Target, a DUF3303 domain-containing protein from Micromonospora: MWMVIGEQRGTPADPDQRSAQFTHMAEVTRQSPGFVRGWWGADDDDPELSHALVVLDTLDNARALKRMVEANVTGVRLRLMEIGVAVDGAS

Starting design, a 64-residue minibinder: SKEAVIALQFSLYDAYMKTYEEAMKEIEELGKKSGKDPKEIKKKVEEILEEAFKEALEFVRRLA

Modelled complex:
């Protein structure tokens, strides 16, 4: 499994509008082939900066998502990380 | 194609982000010049942009 790690500028300072924008990005991203799960959130320090962490099943699907976002969305920087170890919380 | 529809949705998201940012800047500038609190106008414009974007996304998704 592979993670797409992204940063995006232009995030609204208003919490409700920020949440709406994250929801819209998530709704589109989940349609990408091989989507497993994702997180979208605001930077703790920079009010205009947001982060995305998106897990996809294969490298090819992760590369495809990265290319598609970079081609169609401005103000993003994306990189790929191979997931070597993933652990769940204690249950 | 499904890929083309997903790409178009990302493009619509980008346009929405840019339109929101520009609208908020313009409303803020008007508030400064007039001395009026822009808060209510910002909220109304946010609602309009949100609804327009949702409608555009729904239309595009039907092409898939």
């Amino acid at each position: 499994m592979w993670m797409v790690i992204g940063e995006q500028r232009g995030t609204p300072a208003d919490p409700d509008q920020r949440s709406a924008q994250f929801t819209h990005m998530a709704e589109v991203t989940r349609q990408s082939p091989g989507f497993v799960r994702g997180w979208w959130g605001a930077d703790d320090d920079d009010p205009e900066l947001s982060h995305a962490l998106v897990v996809l099943d294969t490298l090819d699907n992760a590369r495809a998502l990265k290319r598609m976002v970079e081609a169609n969305v401005t103000g993003v920087r994306l990189r790929l990380m191979e997931i070597g170890v993933a652990v769940d919380g204690a249950s | 194609s499904k890929e083309a529809v997903i790409a178009l949705q990302f493009s619509l998201y980008d346009a929405y982000m840019k339109t929101y940012e520009e609208a908020m800047k313009e409303i803020e500038e008007l508030g400064k010049k007039s001395g009026k609190d822009p808060k209510e106008i910002k909220k109304k414009v946010e609602e309009i942009l949100e609804e327009a974007f949702k409608e555009a996304l729904e239309f595009v998704r039907r092409l898939a």

The site on the target includes two helical stretches, Q17 to Q31 and L65 to N72, along with strand residue Q8 and loop residues such as P12, D14, V73 and T74. The binder meets it with two helices. None of these binders has been made or assayed, so every structure and outcome is computed. Each round mutates the best design so far, called the reference, and is judged against it.

Round 1. What happens with F to I at position 10, in the binder's first helix?

Prediction: Computed binding goes down sharply, and F10 stays. Its ring nestles among target M25, V28, T29, L65, M68, V69 and V73, whereas the mutant cannot be placed reliably on the target. Isoleucine is also hydrophobic, but its smaller, branched shape probably cannot fill this pocket.

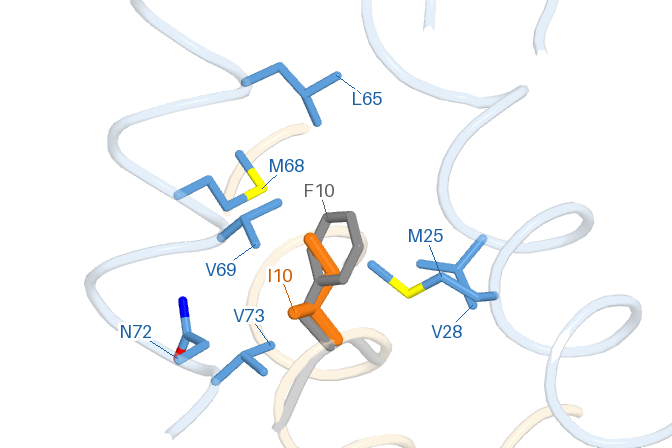
F to I at position 10, with the old side chain gray, the new one orange, and target residues including M25, V28 and M68 blue. Here and below, any dashes link polar atoms that lie close in one sampled model; a bond that most other predictions lack is treated as absent in the text.

Round 2. How does E to P at position 50, in the second helix, fare?

Prediction: The mutant is expected to be a weaker binder and is set aside. Binder E50 rests against target H24 and hydrogen-bonds to it; with proline, no dependable bound arrangement emerges. Proline cannot make that bond and may also distort the helix.

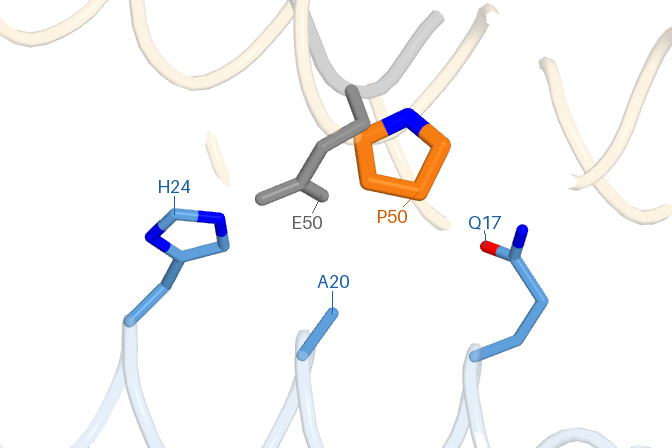
E to P at position 50, with target Q17, A20 and H24.

Round 3. What follows from R to K at position 61, late in the second helix?

Prediction: Computed binding is essentially unchanged, so the reference keeps R61. Both side chains form a salt bridge with target E27, suggesting that either positive group serves equally well.

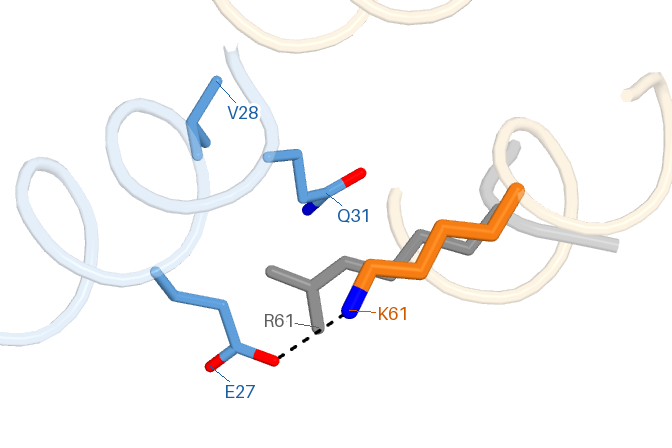
R to K at position 61, with target E27, V28 and Q31.

Round 4. What does F to Y at position 53, in the second helix, do?

Prediction: The modelled interface improves, and Y53 enters the reference. Either ring lies against target H24, while binder E50 and K54 stop packing against that histidine. A hydroxyl may suit a partly exposed ring, but the contacts do not explain the gain.

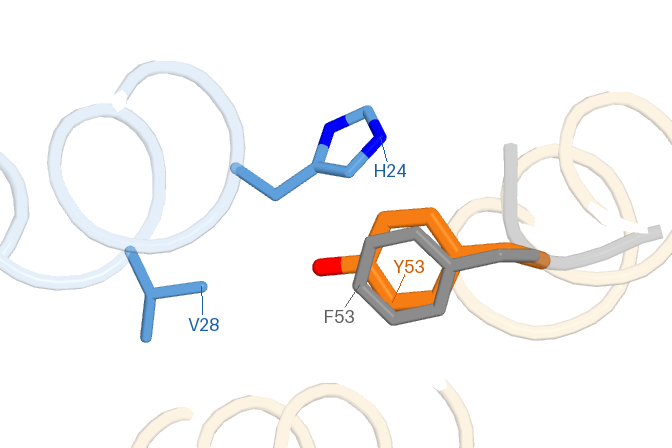
F to Y at position 53, with target H24 and V28.

Round 5. How does the binder respond to D to H at position 14, in its first helix?

Prediction: Computed binding goes down, and aspartate is retained. Binder D14 touches target V73 and hydrogen-bonds to both the backbone and side chain of target T74. Histidine touches both residues but keeps only the backbone bond, and binder K18 loses contact with T74. The compact carboxylate seems to fit this loop better.

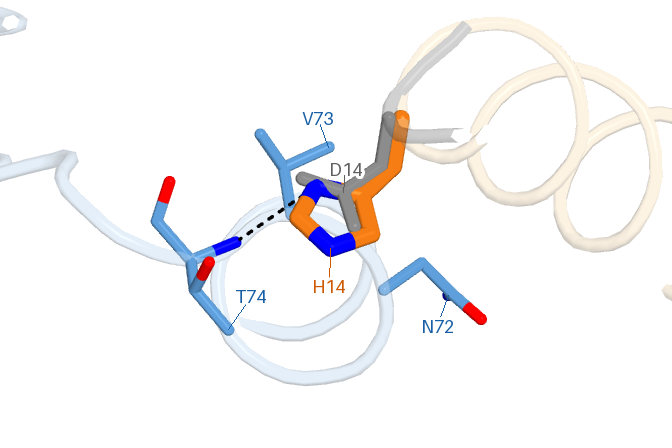
D to H at position 14, with target N72, V73 and T74.

Round 6. What about M to Q at position 17, one turn further along?

Prediction: This design is expected to be a stronger binder and becomes the reference. Methionine only packs against target Q8 and Q21, whereas glutamine hydrogen-bonds to both. Meanwhile, binder Y13 loses its bond to target Q8, and binder K18 its contact with target T74. An amide plausibly suits these polar neighbours, at least in this version of the binder.

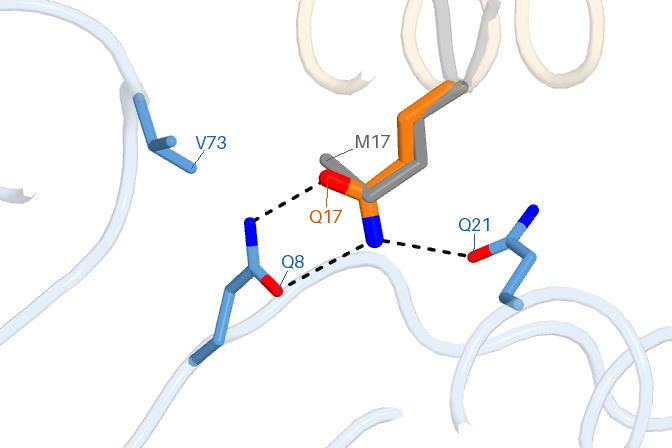
M to Q at position 17, with target Q8, Q21 and V73.

Round 7. What is the effect of Y to E at position 13, in the first helix?

Prediction: The modelled interface deteriorates, and the reference stands. Tyrosine lies against target Q21, H24, M25 and V73. Glutamate adds a hydrogen bond to H24 but no longer reaches Q21 or V73. Lost packing and a charge beside nonpolar M25 probably outweigh the new bond.

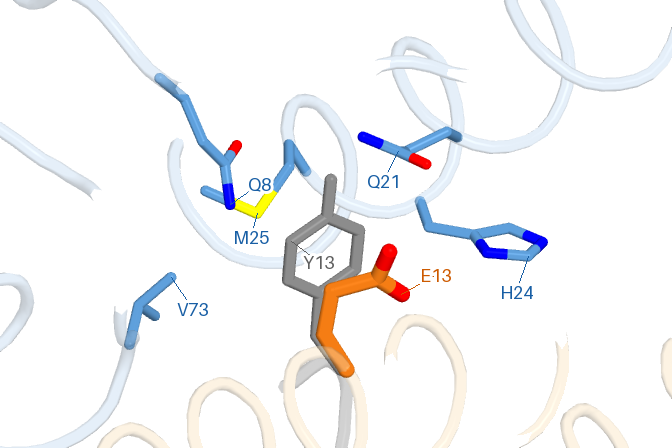
Y to E at position 13, with target Q8, Q21, H24, M25 and V73.

Round 8. How does A to Q at position 7, early in the first helix, compare?

Prediction: Computed binding holds about level, and A7 remains. Both residues touch target M68, and the longer side chain finds no additional partner.

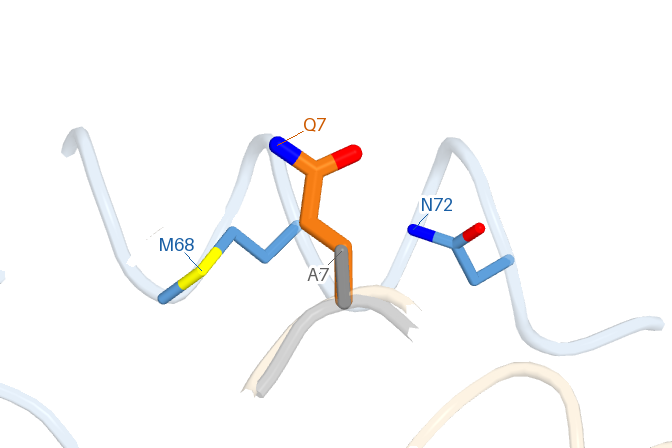
A to Q at position 7, with target M68 and N72.

Round 9. What comes of combining E to N at position 21, E to D at position 28 and E to K at position 50?

Prediction: A weaker binder is expected, so the set is dropped. In the first helix, binder N21 gains a hydrogen bond to the backbone of target G10, where glutamate had no lasting contact, and position 28 stays off the target. Binder K50 gives up the bond to target H24 and only grazes target Q17. Binder Y13 also trades its packing against H24 for a bond to target Q8. The losses at H24 may be responsible, but this round isolates no single mutation.

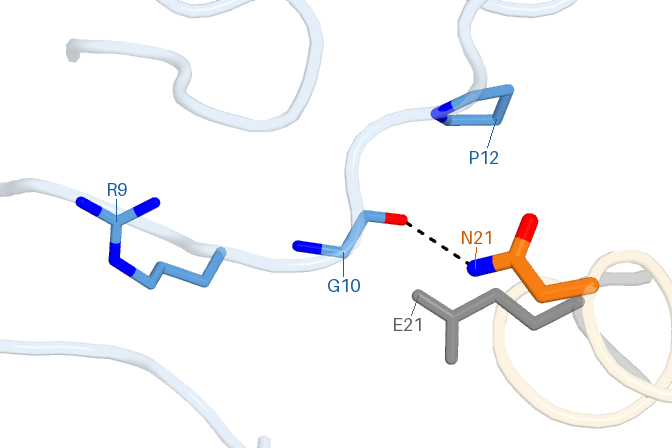
E to N at position 21, with target R9, G10 and P12.

Round 10. How do Y to I at position 13, E to K at position 22 and E to D at position 28 act together in the first helix?

Prediction: Computed binding goes up, and all three pass into the reference. Binder I13 keeps tyrosine's contacts with target H24 and M25, leaves Q21 and V73, and reaches V28. Binder S11 gains a hydrogen bond to target N72, while binder Y16 and K18 settle against target Q17 and T74, respectively. Positions 22 and 28 have no steady target contact before or after. A good hydrophobic fit for isoleucine is plausible, though the credit belongs to the combination.

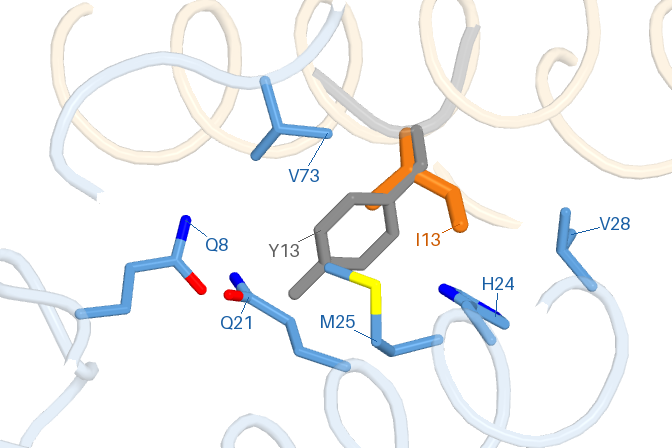
Y to I at position 13, with target Q21, H24, M25, V28 and V73.

Round 11. What happens with I to E at position 13?

Prediction: The modelled interface deteriorates, so I13 stays. Glutamate hydrogen-bonds to target H24 but loses target V28. The bond from binder S11 to target N72 also disappears, as does the packing of binder Y16 against target Q17. As in round 7, a carboxylate appears ill suited to this partly nonpolar spot.

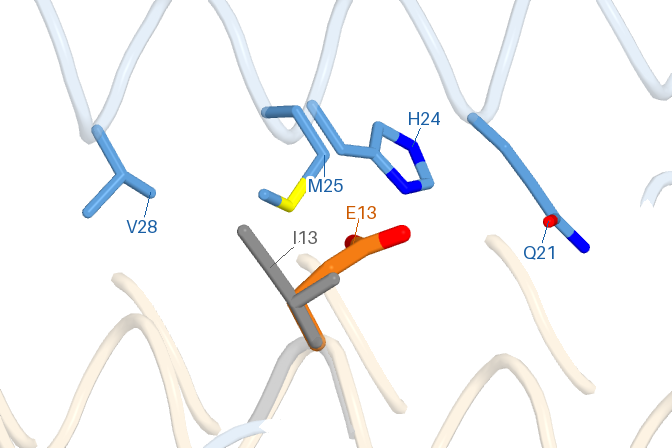
I to E at position 13, with target Q21, H24, M25 and V28.

Round 12. What does E to K at position 50 do on its own?

Prediction: Computed binding goes down steeply, and E50 is kept. Lysine loses the bond to target H24 and finds no stable partner. Binder Y16 comes away from target Q21 and H24, and binder Y20 from target P12. Gains elsewhere, including a salt bridge from binder R61 to target E27, do not compensate. Together with rounds 2 and 9, this suggests that glutamate helps seat the binder around H24.

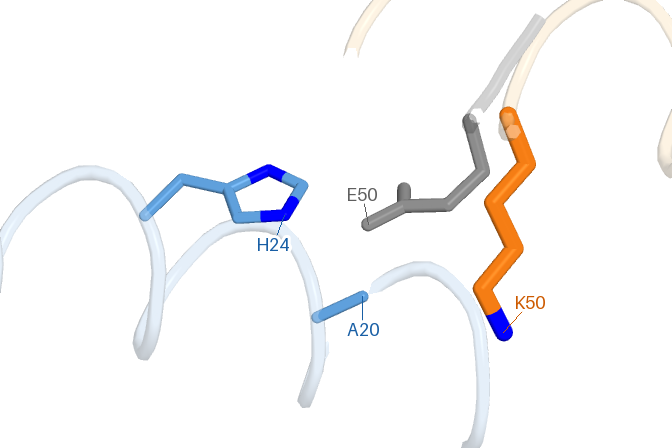
E to K at position 50, with target A20 and H24.

Round 13. What results from I to E at position 13, E to N at position 21 and E to A at position 58?

Prediction: This is expected to be a much weaker binder, and none of the mutations is kept. Binder E13 touches target H24 and M25 but loses V28, this time without a bond to H24. Binder N21 again bonds to the backbone of target G10, while position 58, in the second helix, remains out of contact. Binder S11 lets go of target N72, and binder Y16 of target Q17, which bonds to binder Y20 instead. E13 probably contributes, given round 11, but the extra loss cannot be assigned to one mutation.

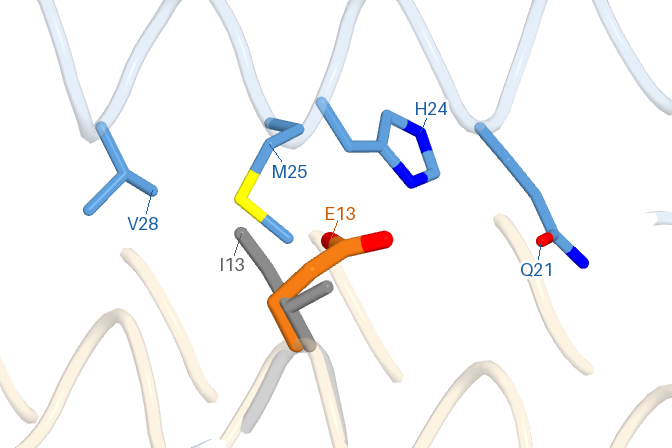
I to E at position 13, shown beside target Q21, H24, M25 and V28.

Round 14. How does Q to M at position 17, restoring the binder's starting residue, fare?

Prediction: Computed binding barely moves, and glutamine stays. Packing replaces the hydrogen bonds to target Q8 and Q21, and binder Y16 no longer leans on target Q17. Glutamine's advantage in round 6 may therefore depend on its surroundings, perhaps on binder position 13, which has since changed.

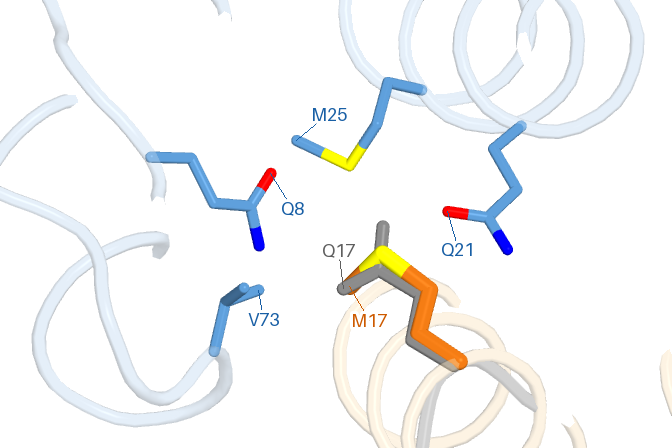
Q to M at position 17, with target Q8, Q21, M25 and V73.

Round 15. What follows from E to A at position 46, in the second helix?

Prediction: The modelled interface is about as good as before, and the reference keeps E46. Alanine removes a negative charge near target D14 and just brushes target Q17, against which binder Y16 stops packing. The repulsion may be mild, or its relief offset by the lost packing.

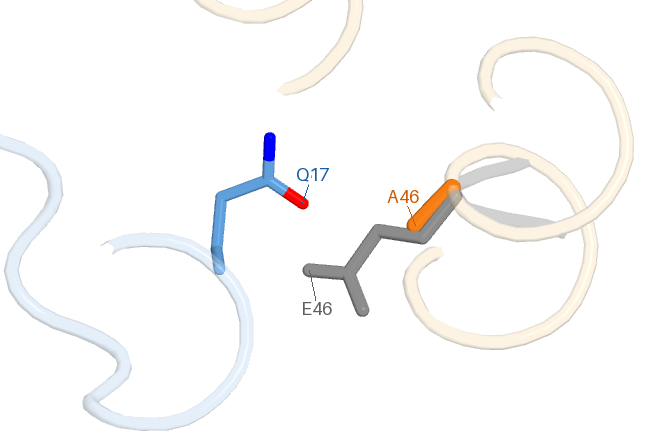
E to A at position 46, with target Q17.

Round 16. What is the effect of Y to S at position 53?

Prediction: The modelled interface deteriorates greatly, so Y53 remains. Serine scarcely reaches target H24, where the ring used to lie. Binder E50 and L57 now pack against H24, and binder E46 against target Q17, but binder Y16 loses its packing with both, and binder S11 its bond to target N72. Since phenylalanine also covers H24, the missing ring is the likely cause.

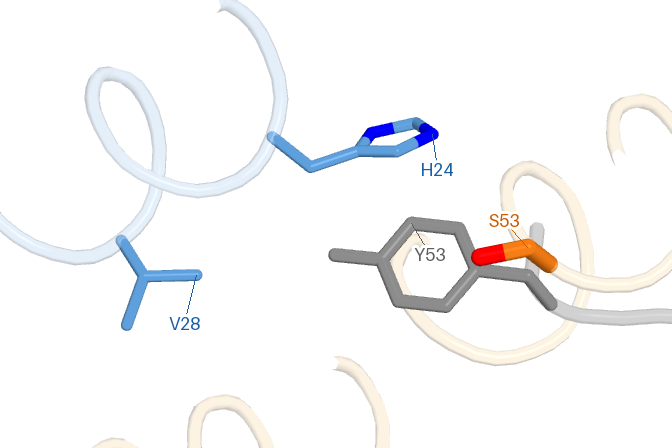
Y to S at position 53, with target H24 and V28.

The best design overall is the reference from round 10, predicted to bind far more strongly than the start. It carries Y to I at position 13, M to Q at position 17, E to K at position 22, E to D at position 28 and F to Y at position 53.

Final sequence: SKEAVIALQFSLIDAYQKTYEKAMKEIDELGKKSGKDPKEIKKKVEEILEEAYKEALEFVRRLA

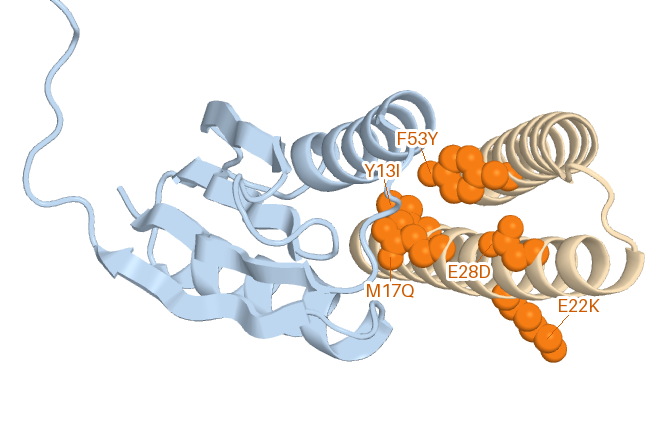
The final complex, with the target pale blue, the binder pale orange and side chains that differ from the start as orange spheres.

For this target, the predictions favor a hydrophobic centre bordered by hydrogen bonds. Binder position 10 calls for a large ring such as phenylalanine in the pocket around target M25, V28 and M68. Position 13 prefers an uncharged side chain that packs well, with isoleucine in the best combination. At the edge, binder D14 suits target T74, and binder Q17 suits target Q8 and Q21, although methionine does about as well in the final setting. Target H24 is best met by glutamate at binder position 50 and an aromatic ring, preferably tyrosine, at 53.

Binder positions 7, 46 and 61 tolerate the substitutions tried. The predictions argue against isoleucine at 10, glutamate at 13, histidine at 14, proline or lysine at 50, and a side chain as small as serine at 53.